Client: What is the target, and where does the binder sit?

Consultant: It is a HEAT repeat protein from Catenibacillus scindens, possibly one domain of it. The binder, a nanobody, sits against a mostly helical surface. All structures and binding outcomes here are predictions, with no experimental measurements behind them.

Client: The target sequence is: MSKLDKVQKVVHKGKVHELVKLTQDKEEEIRMAAVSGLGEVGGDDGFNALIALLESEDEEIKIAAVKALAIVNNDHAETHLRYLMEHDSNPKIQEAIRKSLSILSKSSH

The starting nanobody, numbered sequentially along its chain, is: QVQLVESGGGLVQAGGSLRLSCAASGSISSGALWGWYRQAPGKQRELVAAILGRSWTEYADSVKGRFTLSRDNAKNTVYLQMNSLKPEDTAVYYCNVEDRGDYWGQGTQVTVSS

A model of the two together, with the target as the first chain:
Amino acid sequence: MSKLDKVQKVVHKGKVHELVKLTQDKEEEIRMAAVSGLGEVGGDDGFNALIALLESEDEEIKIAAVKALAIVNNDHAETHLRYLMEHDSNPKIQEAIRKSLSILSKSSH
Amino acid sequence: QVQLVESGGGLVQAGGSLRLSCAASGSISSGALWGWYRQAPGKQRELVAAILGRSWTEYADSVKGRFTLSRDNAKNTVYLQMNSLKPEDTAVYYCNVEDRGDYWGQGTQVTVSS
């Protein structure tokens, strides 16, 4: 069983704390899958973990958290993304935020 | 290479308090996951408390309301304030940091007498 398969099992079981540990894995692919998984599991706990990951100094982690906020089911995701867009001047982060905001506006009804 | 040094363990009567400290000797990213785990004799190591960044914390159900985890980024240190201690809190307490690697302290003994 691959490590990615283990991440998907953790997502299926909804184990937020295990996903949070995996966001700190040595392997980038595992970190990215874990962050995406937090968005899939969601809930207040998953959402709050994603918000904490926006504080990361790791550009790839931050981008992954921005992307996951587009799929997490939480009414406050857009507000946090707009705040980050005003306070993070990194062009890659800005582009990721625009994409996620576009996804969120299309799914809002 | 990160070294973690725990302190603050000891013997305390039930109902008492202890404050554990864990200081890192190396650079820890602001997005690292800090945690305290404990292991009692004959039991598996279990999560006590964890903190990610400034806004995400988790506590074992058995310690909620009694234990508080805090982080001092300037000192590269986390603290576990343990109040209303019970004999079942007796264990070796380990500090853990996950920051693209898994780092553990040597552990500090906490003994709660009745």

Is predicted binding lower or higher after Ser55Asn in CDR2?

Consultant: Neither; essentially the same, so the starting design remains the running best. Serine grazes target Asn48, Ile51, Ala52 and Glu55, and asparagine only Glu55. Neither seems to contribute much.

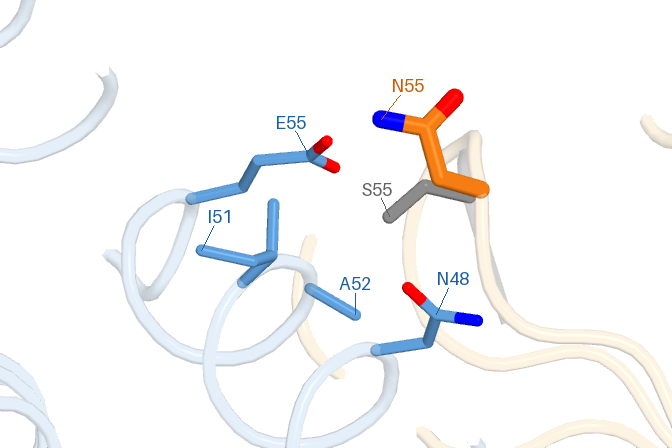
Ser55Asn near target Asn48, Ile51, Ala52 and Glu55, with the old side chain gray, the new orange and target residues blue. The close-ups each come from a single predicted structure, whose polar contacts are dashed; a bond that most other predictions lack is treated as absent in the text.

Client: Would Leu52Arg in CDR2 count as affinity-maturing?

Consultant: No, it sharply erodes predicted affinity. Leucine rests against target Ala52 and Leu53, while the variant has no reliable pose. A long, charged side chain probably suits this nonpolar patch poorly.

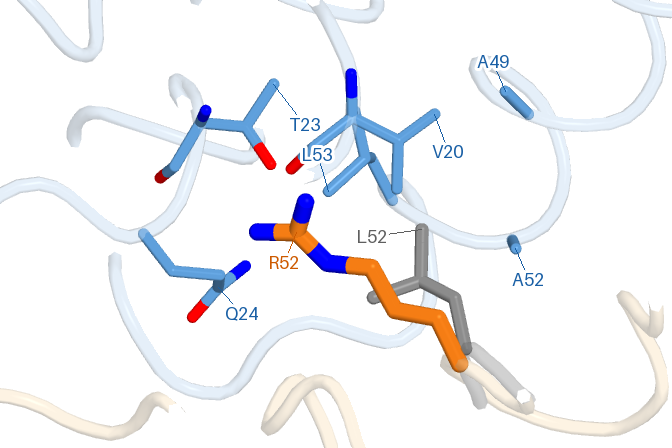
Leu52Arg laid onto the earlier pose, near target Ala52 and Leu53.

Client: Does Glu58Asn in CDR2 weaken or strengthen the grip?

Consultant: It weakens the modelled grip. Glutamate lies against target His17, and its reach or charge may matter, but the variant's placement is too uncertain to tell.

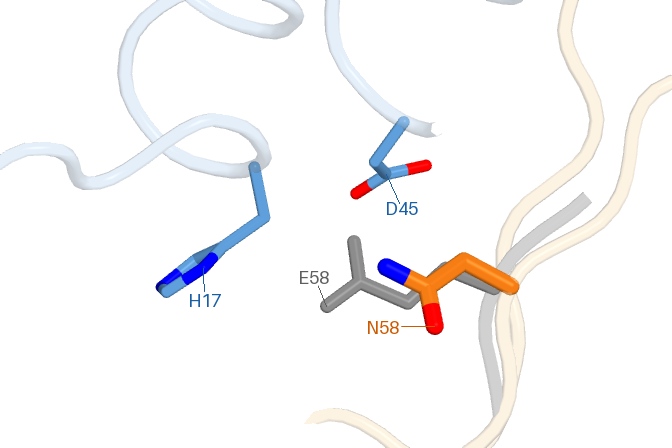
Glu58Asn laid onto the earlier pose, near target His17 and Asp45.

Client: Good or bad for binding: Ser29Ile with Leu33Gly in CDR1?

Consultant: Bad, by prediction, with no dependable pose. Ser29 only brushes target Glu57, whereas Leu33 covers target Val20 and Lys21. Losing that cover is a plausible cause, though the replacements are not separated.

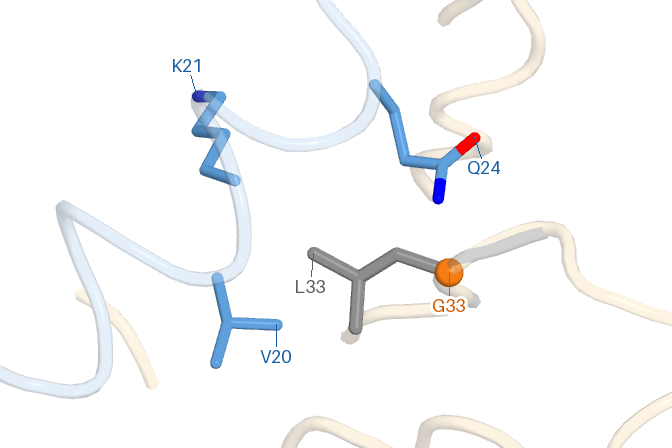
Leu33Gly beside target Val20, Lys21 and Gln24.

Client: Is binding lower or higher after Leu33Asp with Gly53His?

Consultant: Far lower in the prediction, and the pose is unresolved. Aspartate puts charge where leucine meets target Val20, while histidine adds bulk in CDR2 where glycine skims target Glu55. Either could hurt.

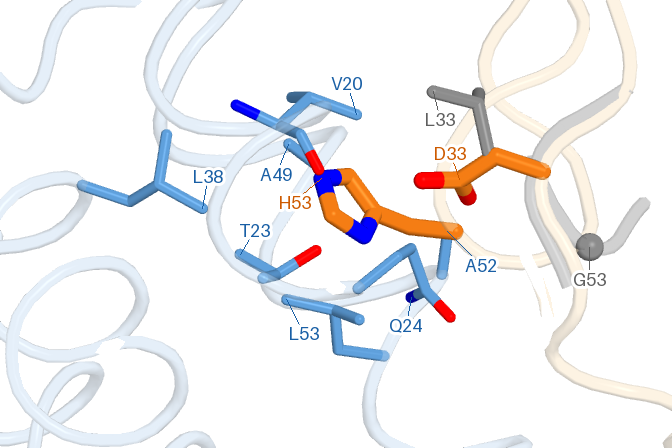
Leu33Asp and Gly53His laid onto the earlier pose, near target Val20, Gln24 and Ala52.

Client: Would Trp56Gly in CDR2 mature affinity?

Consultant: No, computed affinity falls steeply, and no clear pose emerges. Tryptophan spans target Val20, Asn48 and Ala49 and hydrogen-bonds to Asp45. Glycine has no side chain to fill that space.

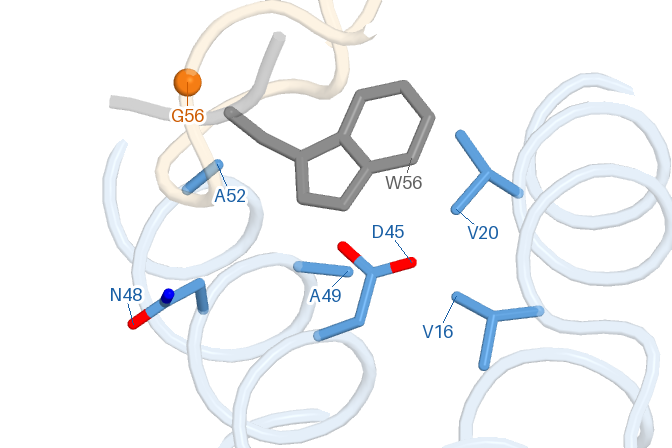
Trp56Gly laid onto the earlier pose, near target Val20, Asp45, Asn48 and Ala49.

Client: Does Ser55Lys with Trp56Tyr weaken or strengthen the grip?

Consultant: It greatly strengthens the predicted grip, and this variant becomes the running best. Lys55 settles against target Ile51, which serine only grazes. Tyr56 lacks tryptophan's hydrogen bond but lies against target Val16, Val20, Asp45, Asn48 and Ala49. Elsewhere, binder Tyr37 gains a hydrogen bond to target His17, and binder Arg100 loses its packing against target Arg31. Lysine's long hydrocarbon stem and the smaller ring may fit better, but neither earns the credit alone.

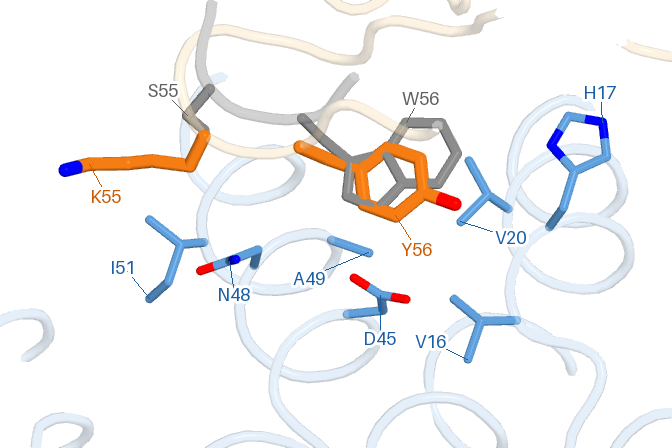
Ser55Lys and Trp56Tyr among target Val16, Val20, Asp45 and Ile51.

Client: Good or bad for binding: Tyr56Glu?

Consultant: Very bad, as modelled, with no trustworthy pose. The ring's broad contact is traded for a negative charge, which target Asp45 probably repels.

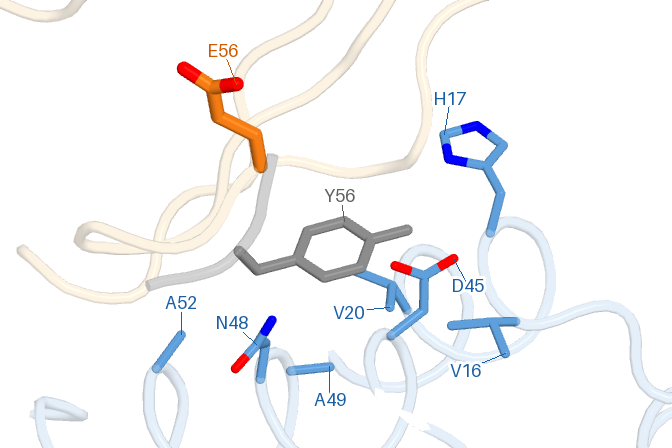
Tyr56Glu laid onto the earlier pose, near target Val20 and Asp45.

Client: Is binding lower or higher after Lys55Tyr with Tyr56Val?

Consultant: Predicted binding is much lower. Tyr55 leaves target Ile51 for Asn48 and Ala49 and hydrogen-bonds to Asp45, but Val56 makes no stable contact. The binder also loses hydrogen bonds to target Glu55 and His17. A ring next door apparently cannot stand in for one at 56.

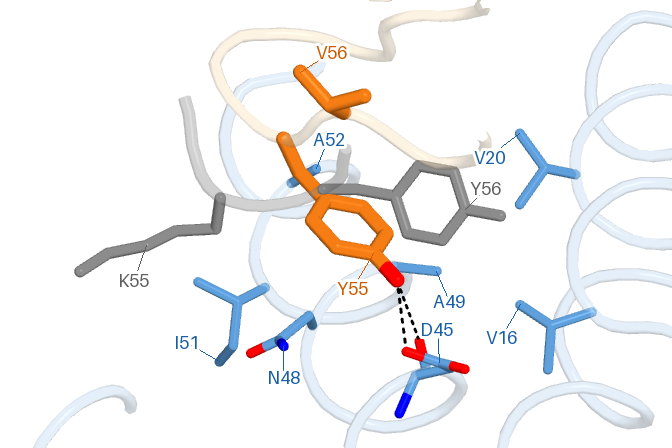
Lys55Tyr and Tyr56Val near target Asp45, Asn48, Ala49 and Ile51.

Client: Would Ser29Asn with Gly53Asp be affinity-maturing?

Consultant: No, it badly erodes expected affinity. Position 29 still just brushes target Glu57, although binder Ser30 gains packing there. Asp53 brings negative charge close to target Glu55, and binder Arg54 loses its packing and backbone hydrogen bond with that glutamate. Repulsion is a likely cause, though not isolated.

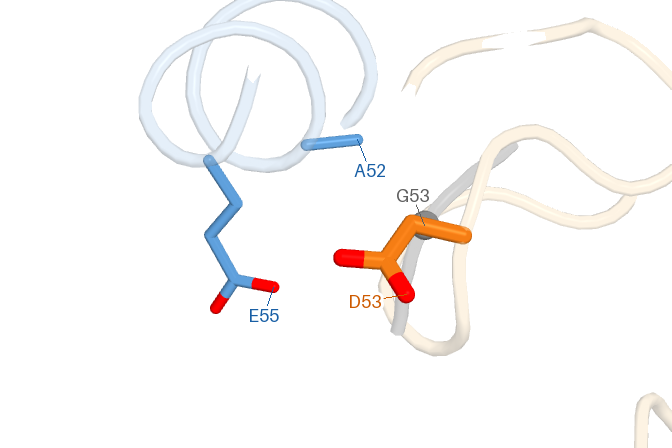
Gly53Asp beside target Ala52 and Glu55.

Client: Does Leu33Ser with Tyr56Gln weaken or strengthen the grip?

Consultant: It greatly weakens the computed grip, leaving the placement uncertain. Leucine and tyrosine both cover target Val20, and smaller polar side chains presumably do that poorly.

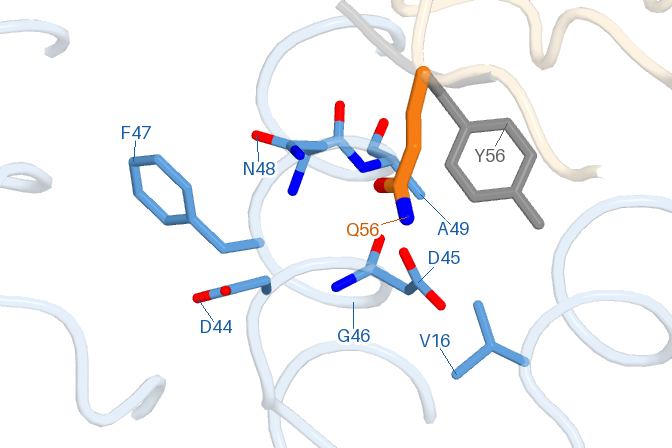
Tyr56Gln laid onto the earlier pose, near target Val16, Asp45 and Asn48.

Client: Good or bad for binding: Tyr56Ala?

Consultant: Very bad in the prediction, with no settled pose. Alanine adds no charge, so simply losing the ring's reach from target Val20 to Asn48 seems enough to do the damage.

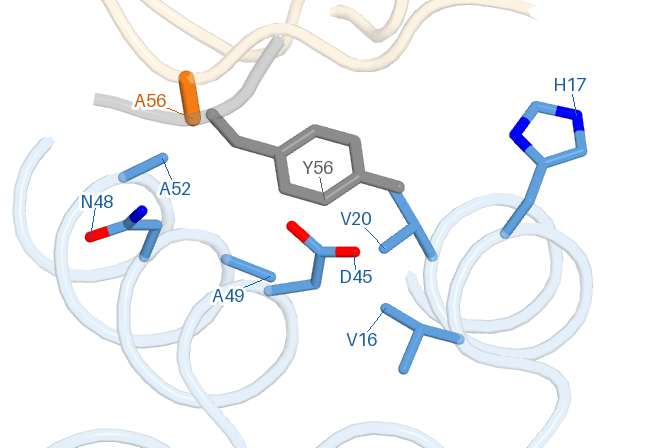
Tyr56Ala laid onto the earlier pose, near target Val20, Asn48 and Ala49.

Client: Is binding lower or higher after Glu98Asn in CDR3?

Consultant: Higher, as predicted, and Asn98 joins the running best. Going into this variant, Glu98 leans on target Gln24 but lacks its original salt bridge to Lys21. Asparagine lies against both. Binder Arg100 regains its packing against target Arg31, while binder Gly31 loses a backbone hydrogen bond to Gln24. A shorter, neutral amide may fit more easily here.

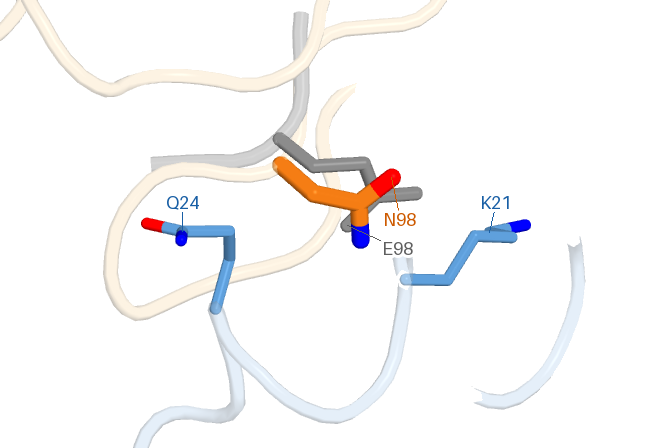
Glu98Asn beside target Lys21 and Gln24.

Client: Would Leu33Phe with Asp99Ser mature affinity?

Consultant: Yes, it matures predicted affinity, and both replacements enter the running best. Phe33 covers target Val20 and Lys21 as leucine does, and position 99 in CDR3 still only skims Gln24. Binder Leu52 gains contact with target Gln24, and binder Glu58 with Asp45 despite their like charges, while hydrogen bonds to target His17 and Glu57 disappear. The broader ring may help, but these mixed changes do not single out a cause.

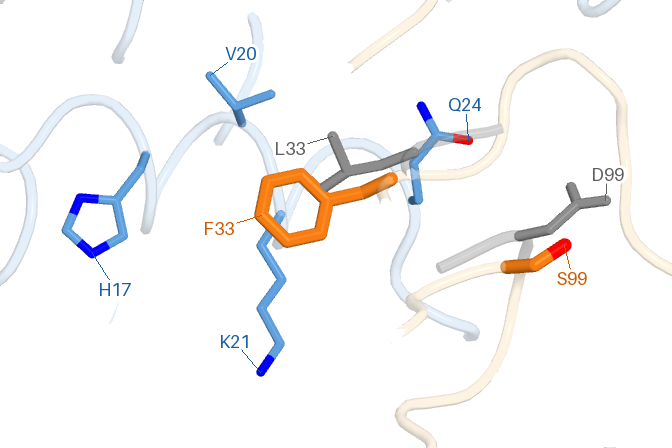
Leu33Phe and Asp99Ser near target Val20, Lys21 and Gln24.

Client: Does Phe33Val weaken or strengthen the grip?

Consultant: It weakens the modelled grip. Valine keeps target Val20 but loses Lys21, and binder Asn96 loses its hydrogen bond to that lysine. New hydrogen bonds from binder Gly31 and Tyr37 do not make up the difference, suggesting that reach matters at 33.

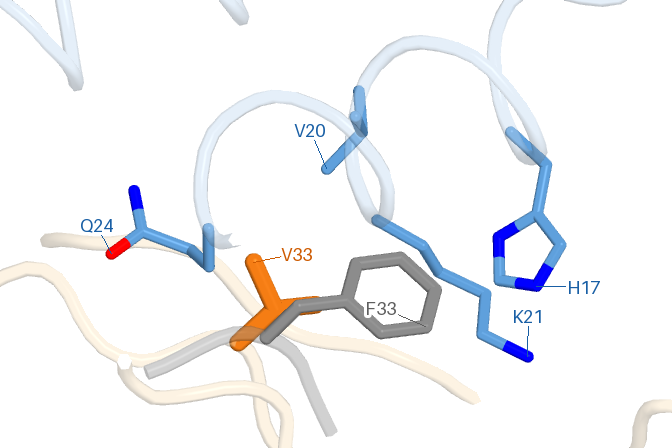
Phe33Val beside target Val20 and Lys21.

Client: Good or bad for binding: Phe33Tyr with Ser99Thr?

Consultant: Bad, as computed. Tyr33 keeps target Val20 and Lys21 and adds Gln24, which Thr99, like serine, hardly reaches. However, binder Asn98 loses a hydrogen bond to the backbone of target Lys21. The added hydroxyl or methyl may disturb the local fit.

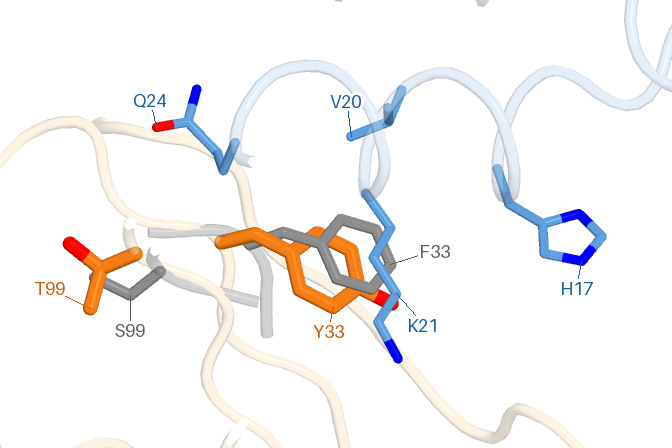
Phe33Tyr and Ser99Thr near target Val20, Lys21 and Gln24.

Client: Is binding lower or higher after Leu52Trp?

Consultant: Far lower, by prediction. Leucine nestles among target Val20, Gln24, Ala52 and Leu53. Tryptophan keeps Val20 and Ala52 and adds Ala49, but loses the others. Despite new hydrogen bonds elsewhere, binder Lys55 comes off target Ile51 and Ala52, and binder Tyr56 off Val20. The bulky ring probably displaces its neighbours.

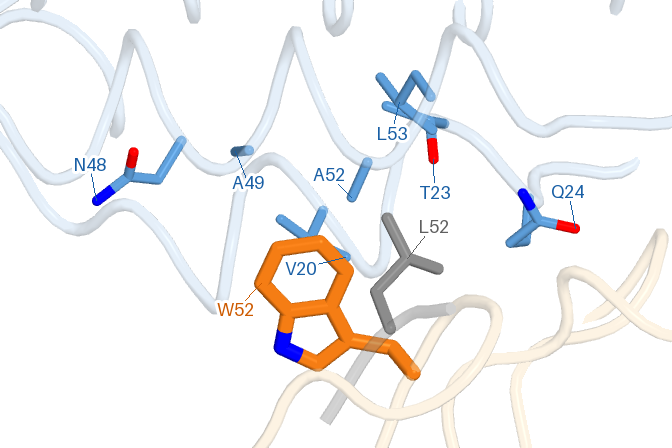
Leu52Trp among target Val20, Ala49, Ala52 and Leu53.

Client: Would Tyr56Asp count as affinity-maturing?

Consultant: No, it severely erodes expected affinity and gives no credible pose. Like glutamate, aspartate removes the ring and would probably place an acid near target Asp45.

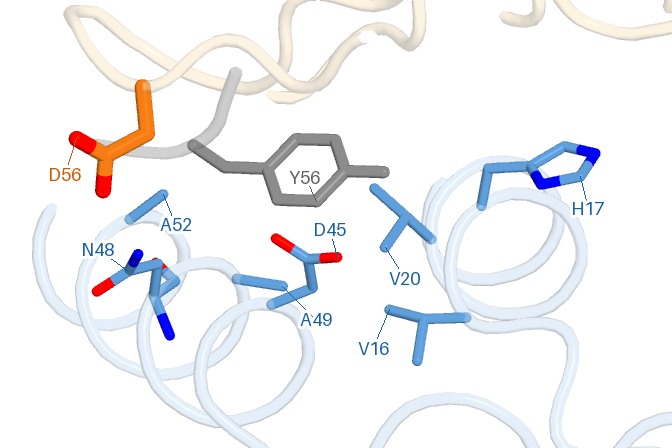
Tyr56Asp laid onto the earlier pose, near target Val20 and Asp45.

Client: Does Phe33Leu with Asn98Asp weaken or strengthen the grip?

Consultant: It greatly weakens the predicted grip. Leu33 still meets target Val20 and Lys21. Asp98 keeps Gln24 and forms a salt bridge with Lys21, but gives up asparagine's packing on that lysine and the hydrogen bond to its backbone. Binder Leu52 also loses target Gln24. Either replacement may be responsible, and the salt bridge does not compensate.

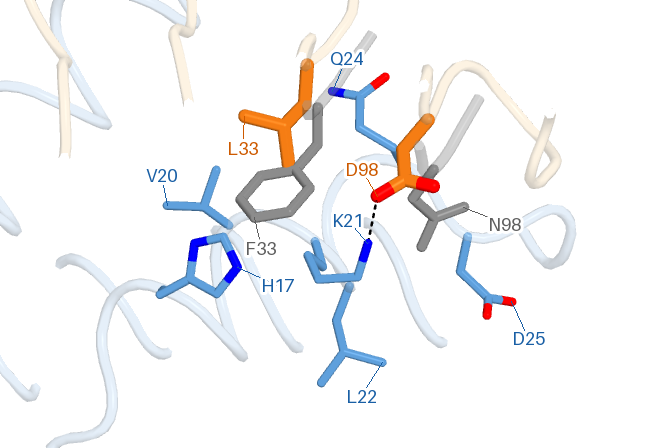
Phe33Leu and Asn98Asp near target Val20, Lys21 and Gln24.

Client: Which design is best overall?

Consultant: The one carrying Leu33Phe, Ser55Lys, Trp56Tyr, Glu98Asn and Asp99Ser. Its interface is confidently modelled, and it is predicted to bind far better than the start.

Its sequence is: QVQLVESGGGLVQAGGSLRLSCAASGSISSGAFWGWYRQAPGKQRELVAAILGRKYTEYADSVKGRFTLSRDNAKNTVYLQMNSLKPEDTAVYYCNVNSRGDYWGQGTQVTVSS

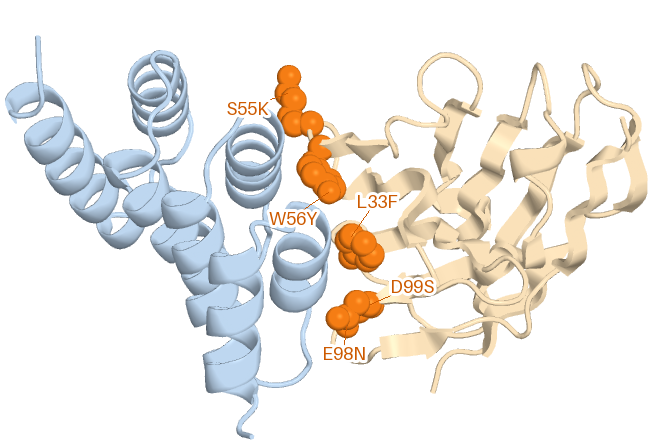
The final complex, with the target pale blue, the binder pale orange and side chains that differ from the start as orange spheres.

Client: What does this target want from a binder?

Consultant: The predictions favor well-sized side chains around target Val20: an aromatic ring at binder position 56, leucine at 52 and phenylalanine at 33. The favored ring at 56 is tyrosine, paired with Lys55 against target Ile51. They also favor neutral asparagine at 98, against target Lys21 and Gln24, and glutamate over asparagine at 58. Salt bridges join binder Arg54, Arg100 and Asp102 to target Glu55, Asp58 and Lys21 respectively, though no replacement tests them.

They argue against small or acidic residues at 56, arginine or tryptophan at 52, and shrinking 33. Binder Gly53 is probably best kept, although it changes only alongside other replacements. Above all, they discourage trading close packing for an extra hydrogen bond or salt bridge.